# Side chains at the interface of a minibinder and a CBS domain protein

Our target was a CBS domain-containing protein from Bacillales.

Target sequence: MAKTLKDIMSTDIVTVTLEEHIYGIALKMKEHDTGFIPVVEGRKLIGVVTDRDLVVRGYAEKHSGSTSVTEVMTKDIQTVTPDTTVDEAAKLMAKDQIRRLPVVENGELVGVVAIGDLAVRSSYEDEAGQALSEISENHATQNL

Starting binder sequence: GPLDNVAAWVEPVRDSDGNEVFAVYARDADGVIHTFREFVRPYEPDYAAEEDEQAFLELREDAEVVADLVLRMLRD

Predicted complex (target, then binder):
Amino acid sequence: MAKTLKDIMSTDIVTVTLEEHIYGIALKMKEHDTGFIPVVEGRKLIGVVTDRDLVVRGYAEKHSGSTSVTEVMTKDIQTVTPDTTVDEAAKLMAKDQIRRLPVVENGELVGVVAIGDLAVRSSYEDEAGQALSEISENHATQNL
Amino acid sequence: GPLDNVAAWVEPVRDSDGNEVFAVYARDADGVIHTFREFVRPYEPDYAAEEDEQAFLELREDAEVVADLVLRMLRD
Repeated sequence: MAKTLKDIMSTDIVTVTLEEHIYGIALKMKEHDTGFIPVVEGRKLIGVVTDRDLVVRGYAEKHSGSTSVTEVMTKDIQTVTPDTTVDEAAKLMAKDQIRRLPVVENGELVGVVAIGDLAVRSSYEDEAGQALSEISENHATQNL
Repeated sequence: GPLDNVAAWVEPVRDSDGNEVFAVYARDADGVIHTFREFVRPYEPDYAAEEDEQAFLELREDAEVVADLVLRMLRD
């Protein structure tokens, strides 16, 4: 039947807490080869921070590496659930021009899905291909 | 392609007090150069007395982490 995010989401999630600083996050992004890190308190998703956030809202604003993650993170986050279908996630990513979605269940972060995961695991329809095409047209300045 | 033009790198520069610090430079896909100048360790309460080469290498290494971050953003 319709494929859901539960089957394709990444569950090995690199996260930080509210006590983290810009430099510590930059180091984690390098160490884990990721540009997207959820901010959590316990298992609760509080926000997300991207490499673009660190550069644009952090270092480009002349903030030091000791600046709190709260100064650069995004709190108003689009999320999905493990039962969200691949098609629904792809359409949401295309509509909002985002490359990664936190997957939340019962108020807790349980996974992350990236647009590339949808393209690799899409079986027949070109929904992921459509999302990638729309994002690559320079609409995703916040998620670059 | 056009993304072959993107780059990020570290250069020693002098701040307004004449101290040597490290700046990150970046060239985006349009060829525009950006500068991120003031790199400070997360906490440096007593760096003025530090003259050993290990401290210098660590400061450059911090700037290299930021250069990697900027390059990652430009390639995304």

All the structures and binding outcomes here were computer predictions, not measurements.

## The second helix and the binder's tail

Let's begin with a mutant carrying P42D, D62N and R72V. With the starting design as our running best, these replacements sharply lowered predicted affinity. Binder P42 had no steady contact, but D62 had hydrogen-bonded to target Y23, and R72 had formed a salt bridge with target D33. Valine has neither arginine's reach nor its charge, which may be partly why the mutant could not be placed reliably.

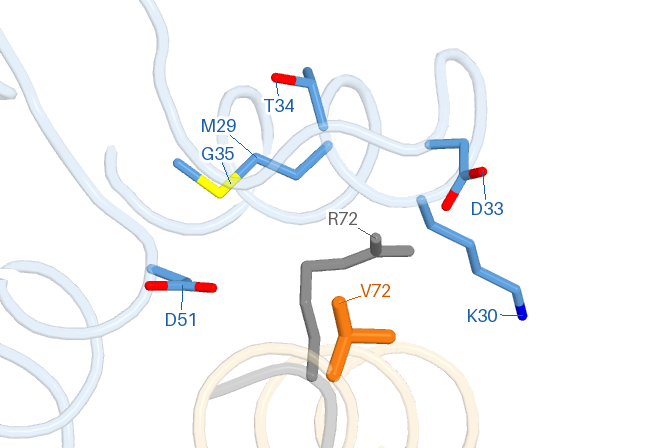
R72V laid onto the earlier pose, with the old side chain gray, the new one orange, and target residues including D33, T34 and D51 blue. Dashes in these pictures mark polar contacts in a single prediction; the discussion ignores those that don't recur across predictions.

With D76I alone, the predicted complex was much looser than with the running best. That may surprise you, because D76, at the binder's tail, had sat near another negative charge, target D51. No trustworthy pose emerged to explain the loss, though perhaps a hydrophobic side chain was ill suited to such polar surroundings.

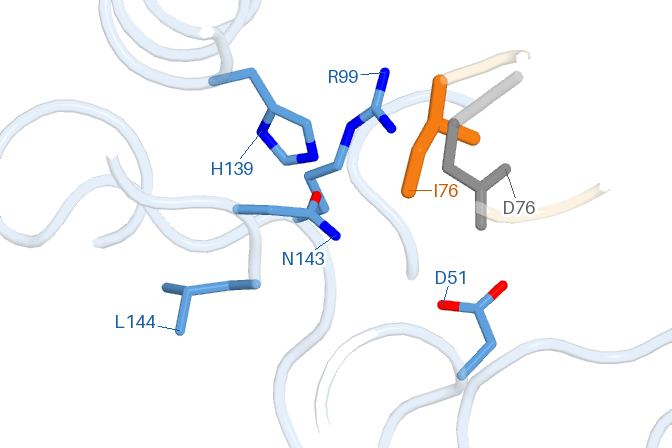
D76I with target residues including D51 and R99.

In the modelling, the L69F mutant bound far less favorably than the running best. L69, in the binder's second helix, had nestled among target D51, L54, V55 and Y59. Phenylalanine kept the position hydrophobic, yet the pose became uncertain, suggesting that its larger, rigid ring did not fit.

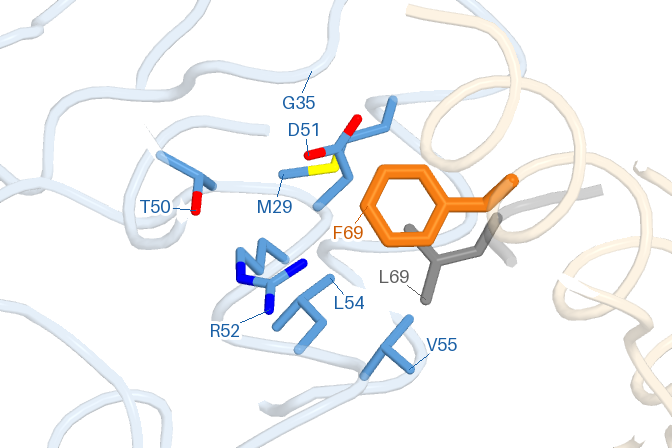
L69F laid onto the earlier pose, near target D51, L54 and V55.

Against the running best, pairing L69V with M73D greatly reduced computed affinity. Both original side chains had touched target V55, and M73 had also lain against target R52. You might expect aspartate to pair with that arginine, but no dependable arrangement appeared. Losing nonpolar surface on consecutive helical turns was a plausible cause.

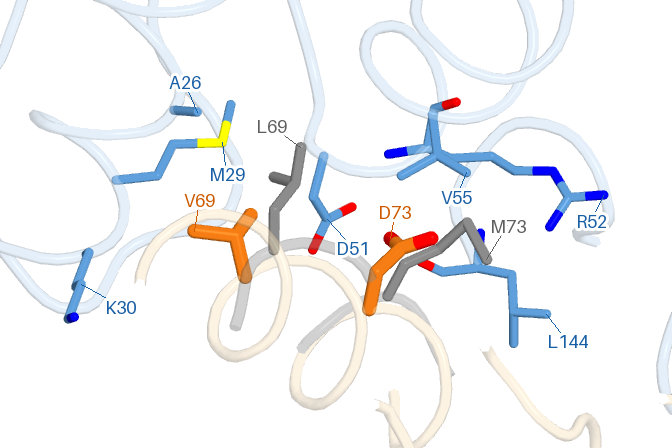
L69V and M73D laid onto the earlier pose, near target D51, R52 and V55.

The complex bearing V65Y and D76Y was predicted to be much looser than that of the running best. Binder V65 had fitted against target Y23, A26 and L27, where tyrosine may have been too bulky. But the tail also traded its charge for a ring near target D51, and the unresolved pose left either replacement a suspect.

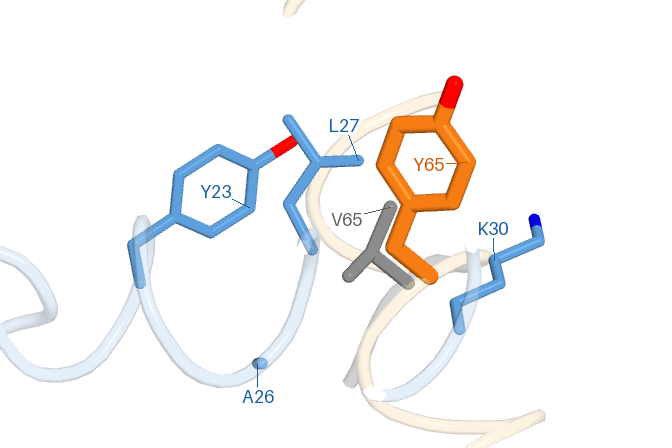
V65Y laid onto the earlier pose, with target Y23, A26, L27 and K30.

The modelled L69A mutant bound far less favorably than the running best. Its placement was uncertain, but alanine's lone methyl group probably could not fill leucine's space against target L54, V55 and Y59. Put that beside L69F, and position 69 seemed to need a particular size as well as hydrophobicity.

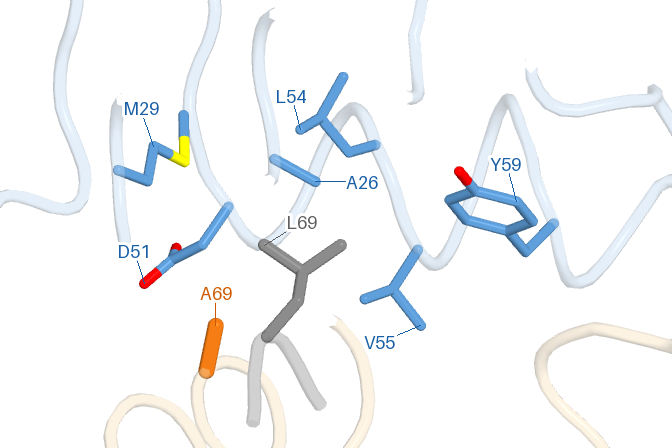
L69A laid onto the earlier pose, near target L54, V55 and Y59.

Now take P42T, V65Q and L69F together. Relative to the running best, they lowered predicted affinity. Glutamine brought a polar amide to the position facing target Y23 and L27, while phenylalanine enlarged the one facing target V55. The loss was plain but milder than with L69F alone, and without a reliable pose I cannot tell you why.

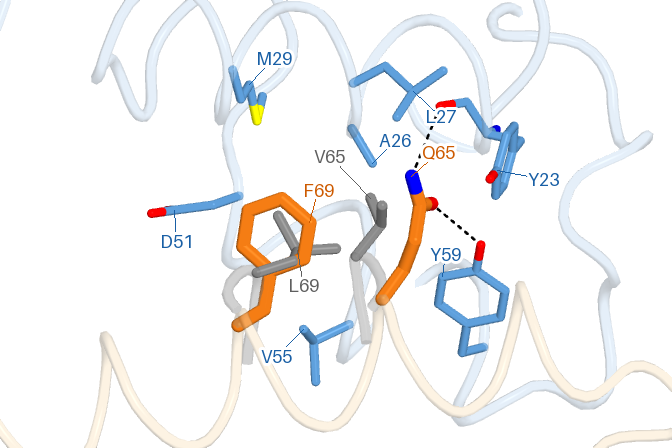
L69F and V65Q with target residues including Y23, L27, V55 and Y59.

With D62E, L69D and R72G, the computed complex was far looser than with the running best. No binding mode was convincing. Aspartate put a charge where leucine had met target L54 and V55, glycine removed the partner of target D33, and glutamate lengthened the side chain that had hydrogen-bonded to target Y23. Any of these could have contributed.

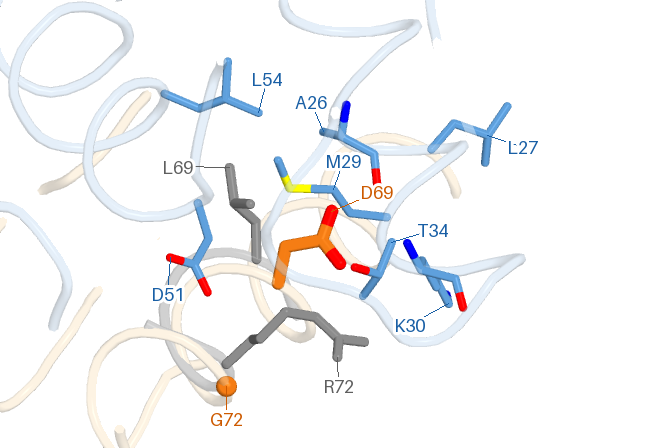
L69D and R72G laid onto the earlier pose, near target T34, D51 and L54.

The mutant combining V65H, D68Q and M73Q was predicted to bind much less favorably than the running best. Binder V65 and M73 had offered nonpolar surfaces to target L27 and V55, respectively, and D68 had rested against target K30. The new geometry was unclear, but making the first two polar and neutralizing the third probably spoiled that match.

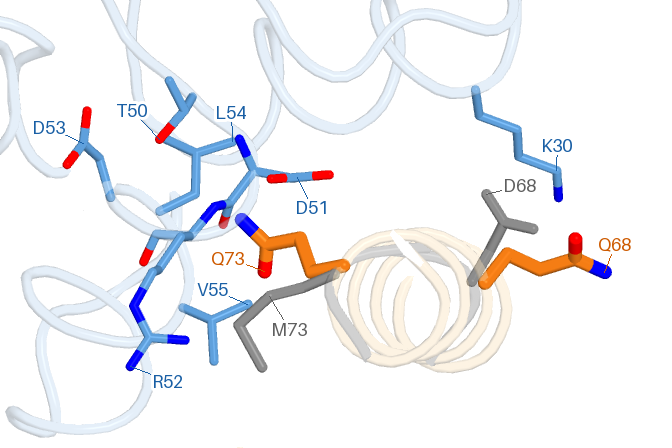
M73Q and D68Q laid onto the earlier pose, near target K30, R52 and V55.

At the same positions, V65R, D68A and M73L took expected affinity far below the running best. Arginine may have been too long and too positive for a site near target K30, especially with the binder's neighboring acid gone. Leucine was a conservative replacement for methionine, but this uncertain complex could not tell us its separate effect.

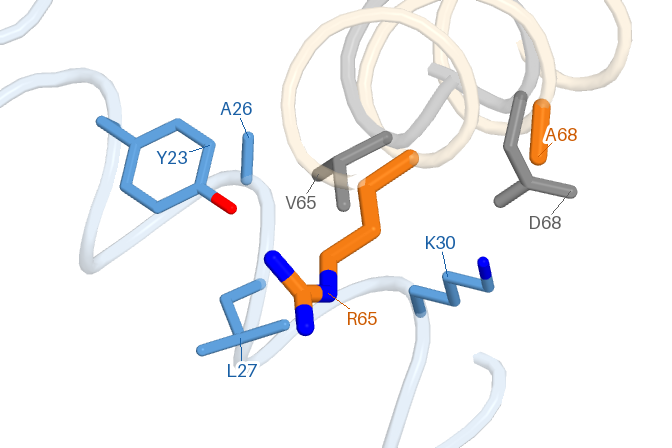
V65R and D68A laid onto the earlier pose, with target Y23, A26, L27 and K30.

Combining L69F with D76I gave a predicted complex much looser than that of the running best. Each had been costly alone, and together they again gave no settled pose. Removing the like charge near target D51 apparently did not offset disturbing leucine's fit against target V55. The starting design remained the running best.

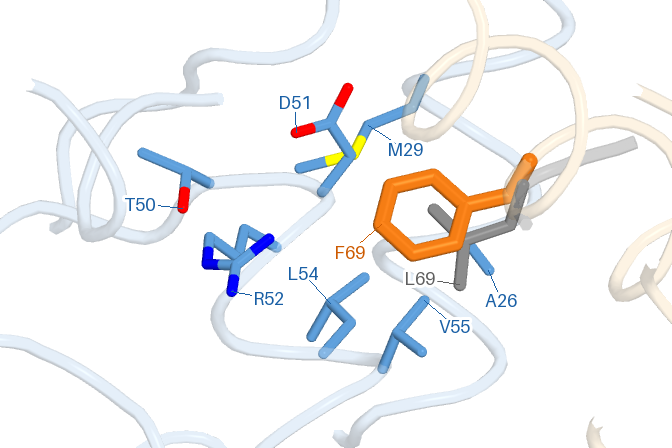
L69F laid onto the earlier pose, near target A26, D51, L54 and V55.

## The loop between the helices

In the calculations, the mutant with E44N, Q54D and E58P bound far more favorably than the running best. None of these loop positions had held a steady contact. Afterwards, binder D54 made a backbone hydrogen bond to target K62, while N44 and P58 still had no regular partner.

The binder also shifted. Its V40 met target A60, and its D62 and V65 met target Y59. In exchange, binder F39 left target Y59, binder D62 stopped leaning on target Y23, and binder V65 left target A26. Proline may have stiffened the loop, or the reduced negative charge may have helped, but no replacement was tested alone. All three were carried forward in the new running best.

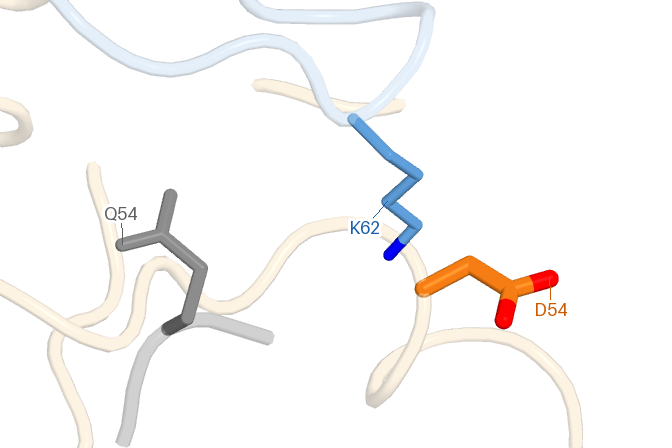
Q54D and target K62, with the old binder laid onto the new pose.

## The helical face around target Y23 and Y59

With that running best as the baseline, E61L, V65L and L69P sharply lowered predicted affinity. Binder E61 had only grazed target Y23, but V65 had touched target Y23 and Y59, and L69 had filled the patch around target V55. Proline lacks the backbone hydrogen that a helix relies on, so distortion of the second helix could explain why no clear pose survived.

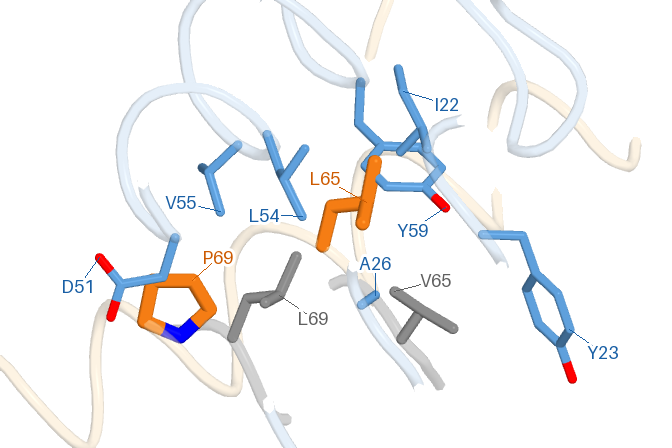
L69P and V65L laid onto the earlier pose, near target Y23, V55 and Y59.

The modelled complex bearing F36Y, D62L and D68N was much looser than with the running best. F36, in the binder's first helix, had covered target V55, Y59 and A60, of which tyrosine kept only V55. Binder position 62 switched from target Y59 to Y23, and N68 still touched target K30 but lost aspartate's salt bridge.

As the pose moved, binder R37 reached target K62 and H63, but the recently gained contacts of binder V40, D54 and V65 disappeared. The cost may have been spread across the interface.

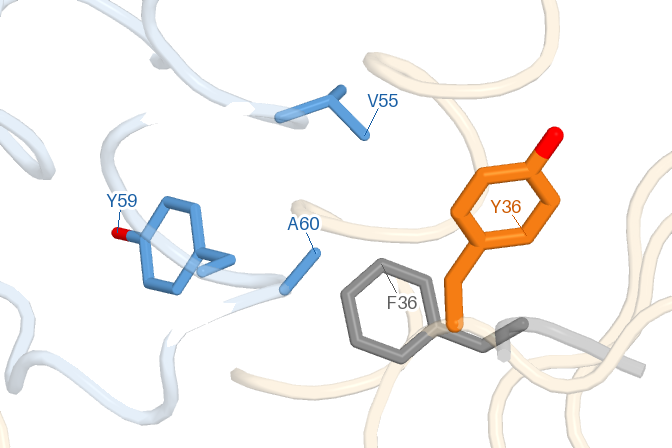
F36Y with target V55, Y59 and A60.

## The edges of the interface

The E61D and D76R mutant was computed to bind more favorably than the running best. Binder D76 had only brushed target R99, whereas R76 formed a salt bridge with target D51. The shorter D61 also settled against target Y23, which glutamate had merely skimmed. Elsewhere, binder R37 engaged target A60 and binder V40 moved from target A60 to V55, while binder D54 and M73 lost touch with target K62 and D51, respectively.

Charge pairing was an attractive explanation, since isoleucine and tyrosine at the tail could not have offered it, but we cannot divide the credit. Both replacements joined the running best.

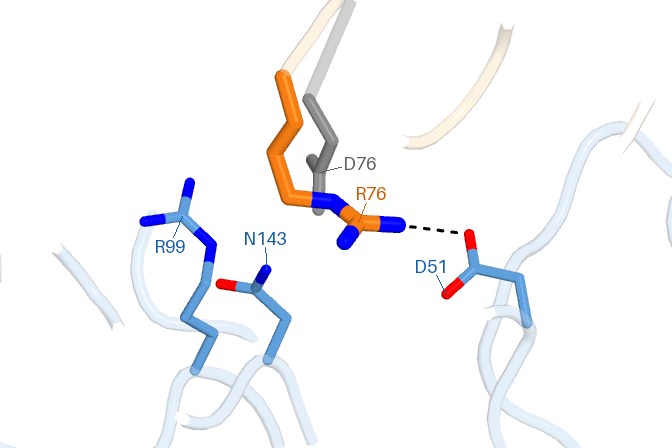
D76R with target D51, R99 and N143.

Against this running best, E51T in the binder's loop raised predicted affinity. Neither glutamate nor threonine touched the target steadily, so direct contacts did not explain the gain. Binder V40, D54 and M73 regained target A60, K62 and D51, respectively, while binder F36 lost target Y59 and binder R37 lost target A60. An indirect effect of loop shape or charge was possible, and E51T was kept.

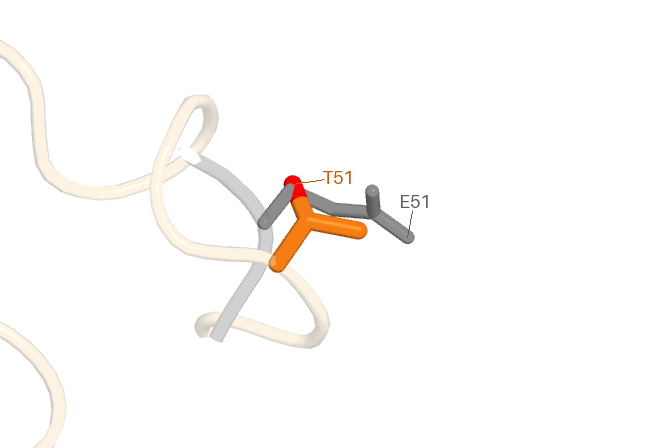
E51T, with no target residue close enough to be drawn.

With V40I and D62L, the predicted complex was far looser than with the running best. Binder V40 had rested on target A60, and binder D62 had hydrogen-bonded to target Y59 and the backbone of target G65. Leucine's side chain could make neither bond, and isoleucine added bulk, though the new pose was too doubtful to interpret. Both mutants containing D62L fared poorly, but neither isolated it.

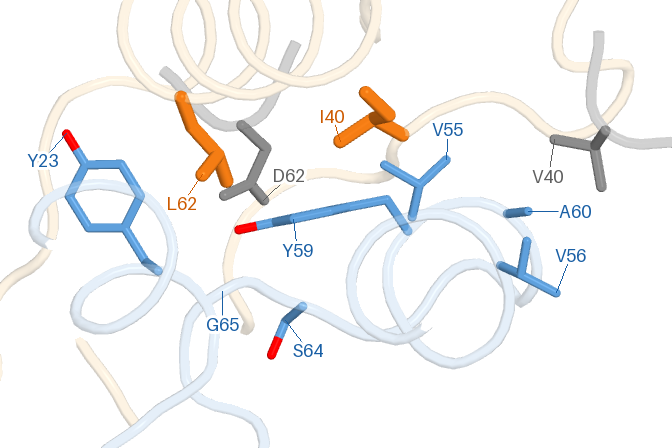
D62L and V40I with target residues including Y59, A60 and G65.

## The interface as a whole

The best design of the series carried E44N, E51T, Q54D, E58P, E61D and D76R. It was predicted to bind far better than the start, with a confidently modelled interface.

Final binder sequence: GPLDNVAAWVEPVRDSDGNEVFAVYARDADGVIHTFREFVRPYNPDYAAETDEDAFLPLRDDAEVVADLVLRMLRR

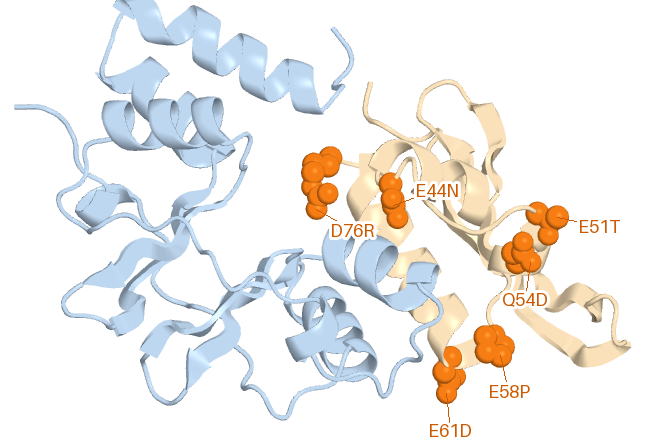
The whole final complex, with the target pale blue, the binder pale orange and side chains that differ from the start as orange spheres.

So what did this target want? The predictions favored a closely fitted hydrophobic stripe along the binder's second helix: V65 against target Y23, A26, L27 and Y59, V66 against target Y59, and L69, V70 and M73 around target V55. The evidence was clearest for leucine at 69, where single replacements both larger and smaller were costly. From the first helix, F36, V40 and Y43 extended the coverage across target R52, V55, V56 and A60.

Around that stripe, they favored complementary polar groups: binder D62 hydrogen-bonding to target Y59 and G65, binder D68 opposite target K30, and binder R72 and R76 opposite target D33 and D51, even with the positive target R99 near the tail. They also favored the revised loop, where binder N44 and D54 ended up hydrogen-bonding to target E61 and K62.

What the predictions argued against was resizing binder position 69 or putting a hydrophobic residue at 76. On the weaker evidence of combined replacements, they also discouraged proline within the second helix, bulky or polar residues at 65, polar residues at 73, and giving up the charged side chains at 62, 68 and 72.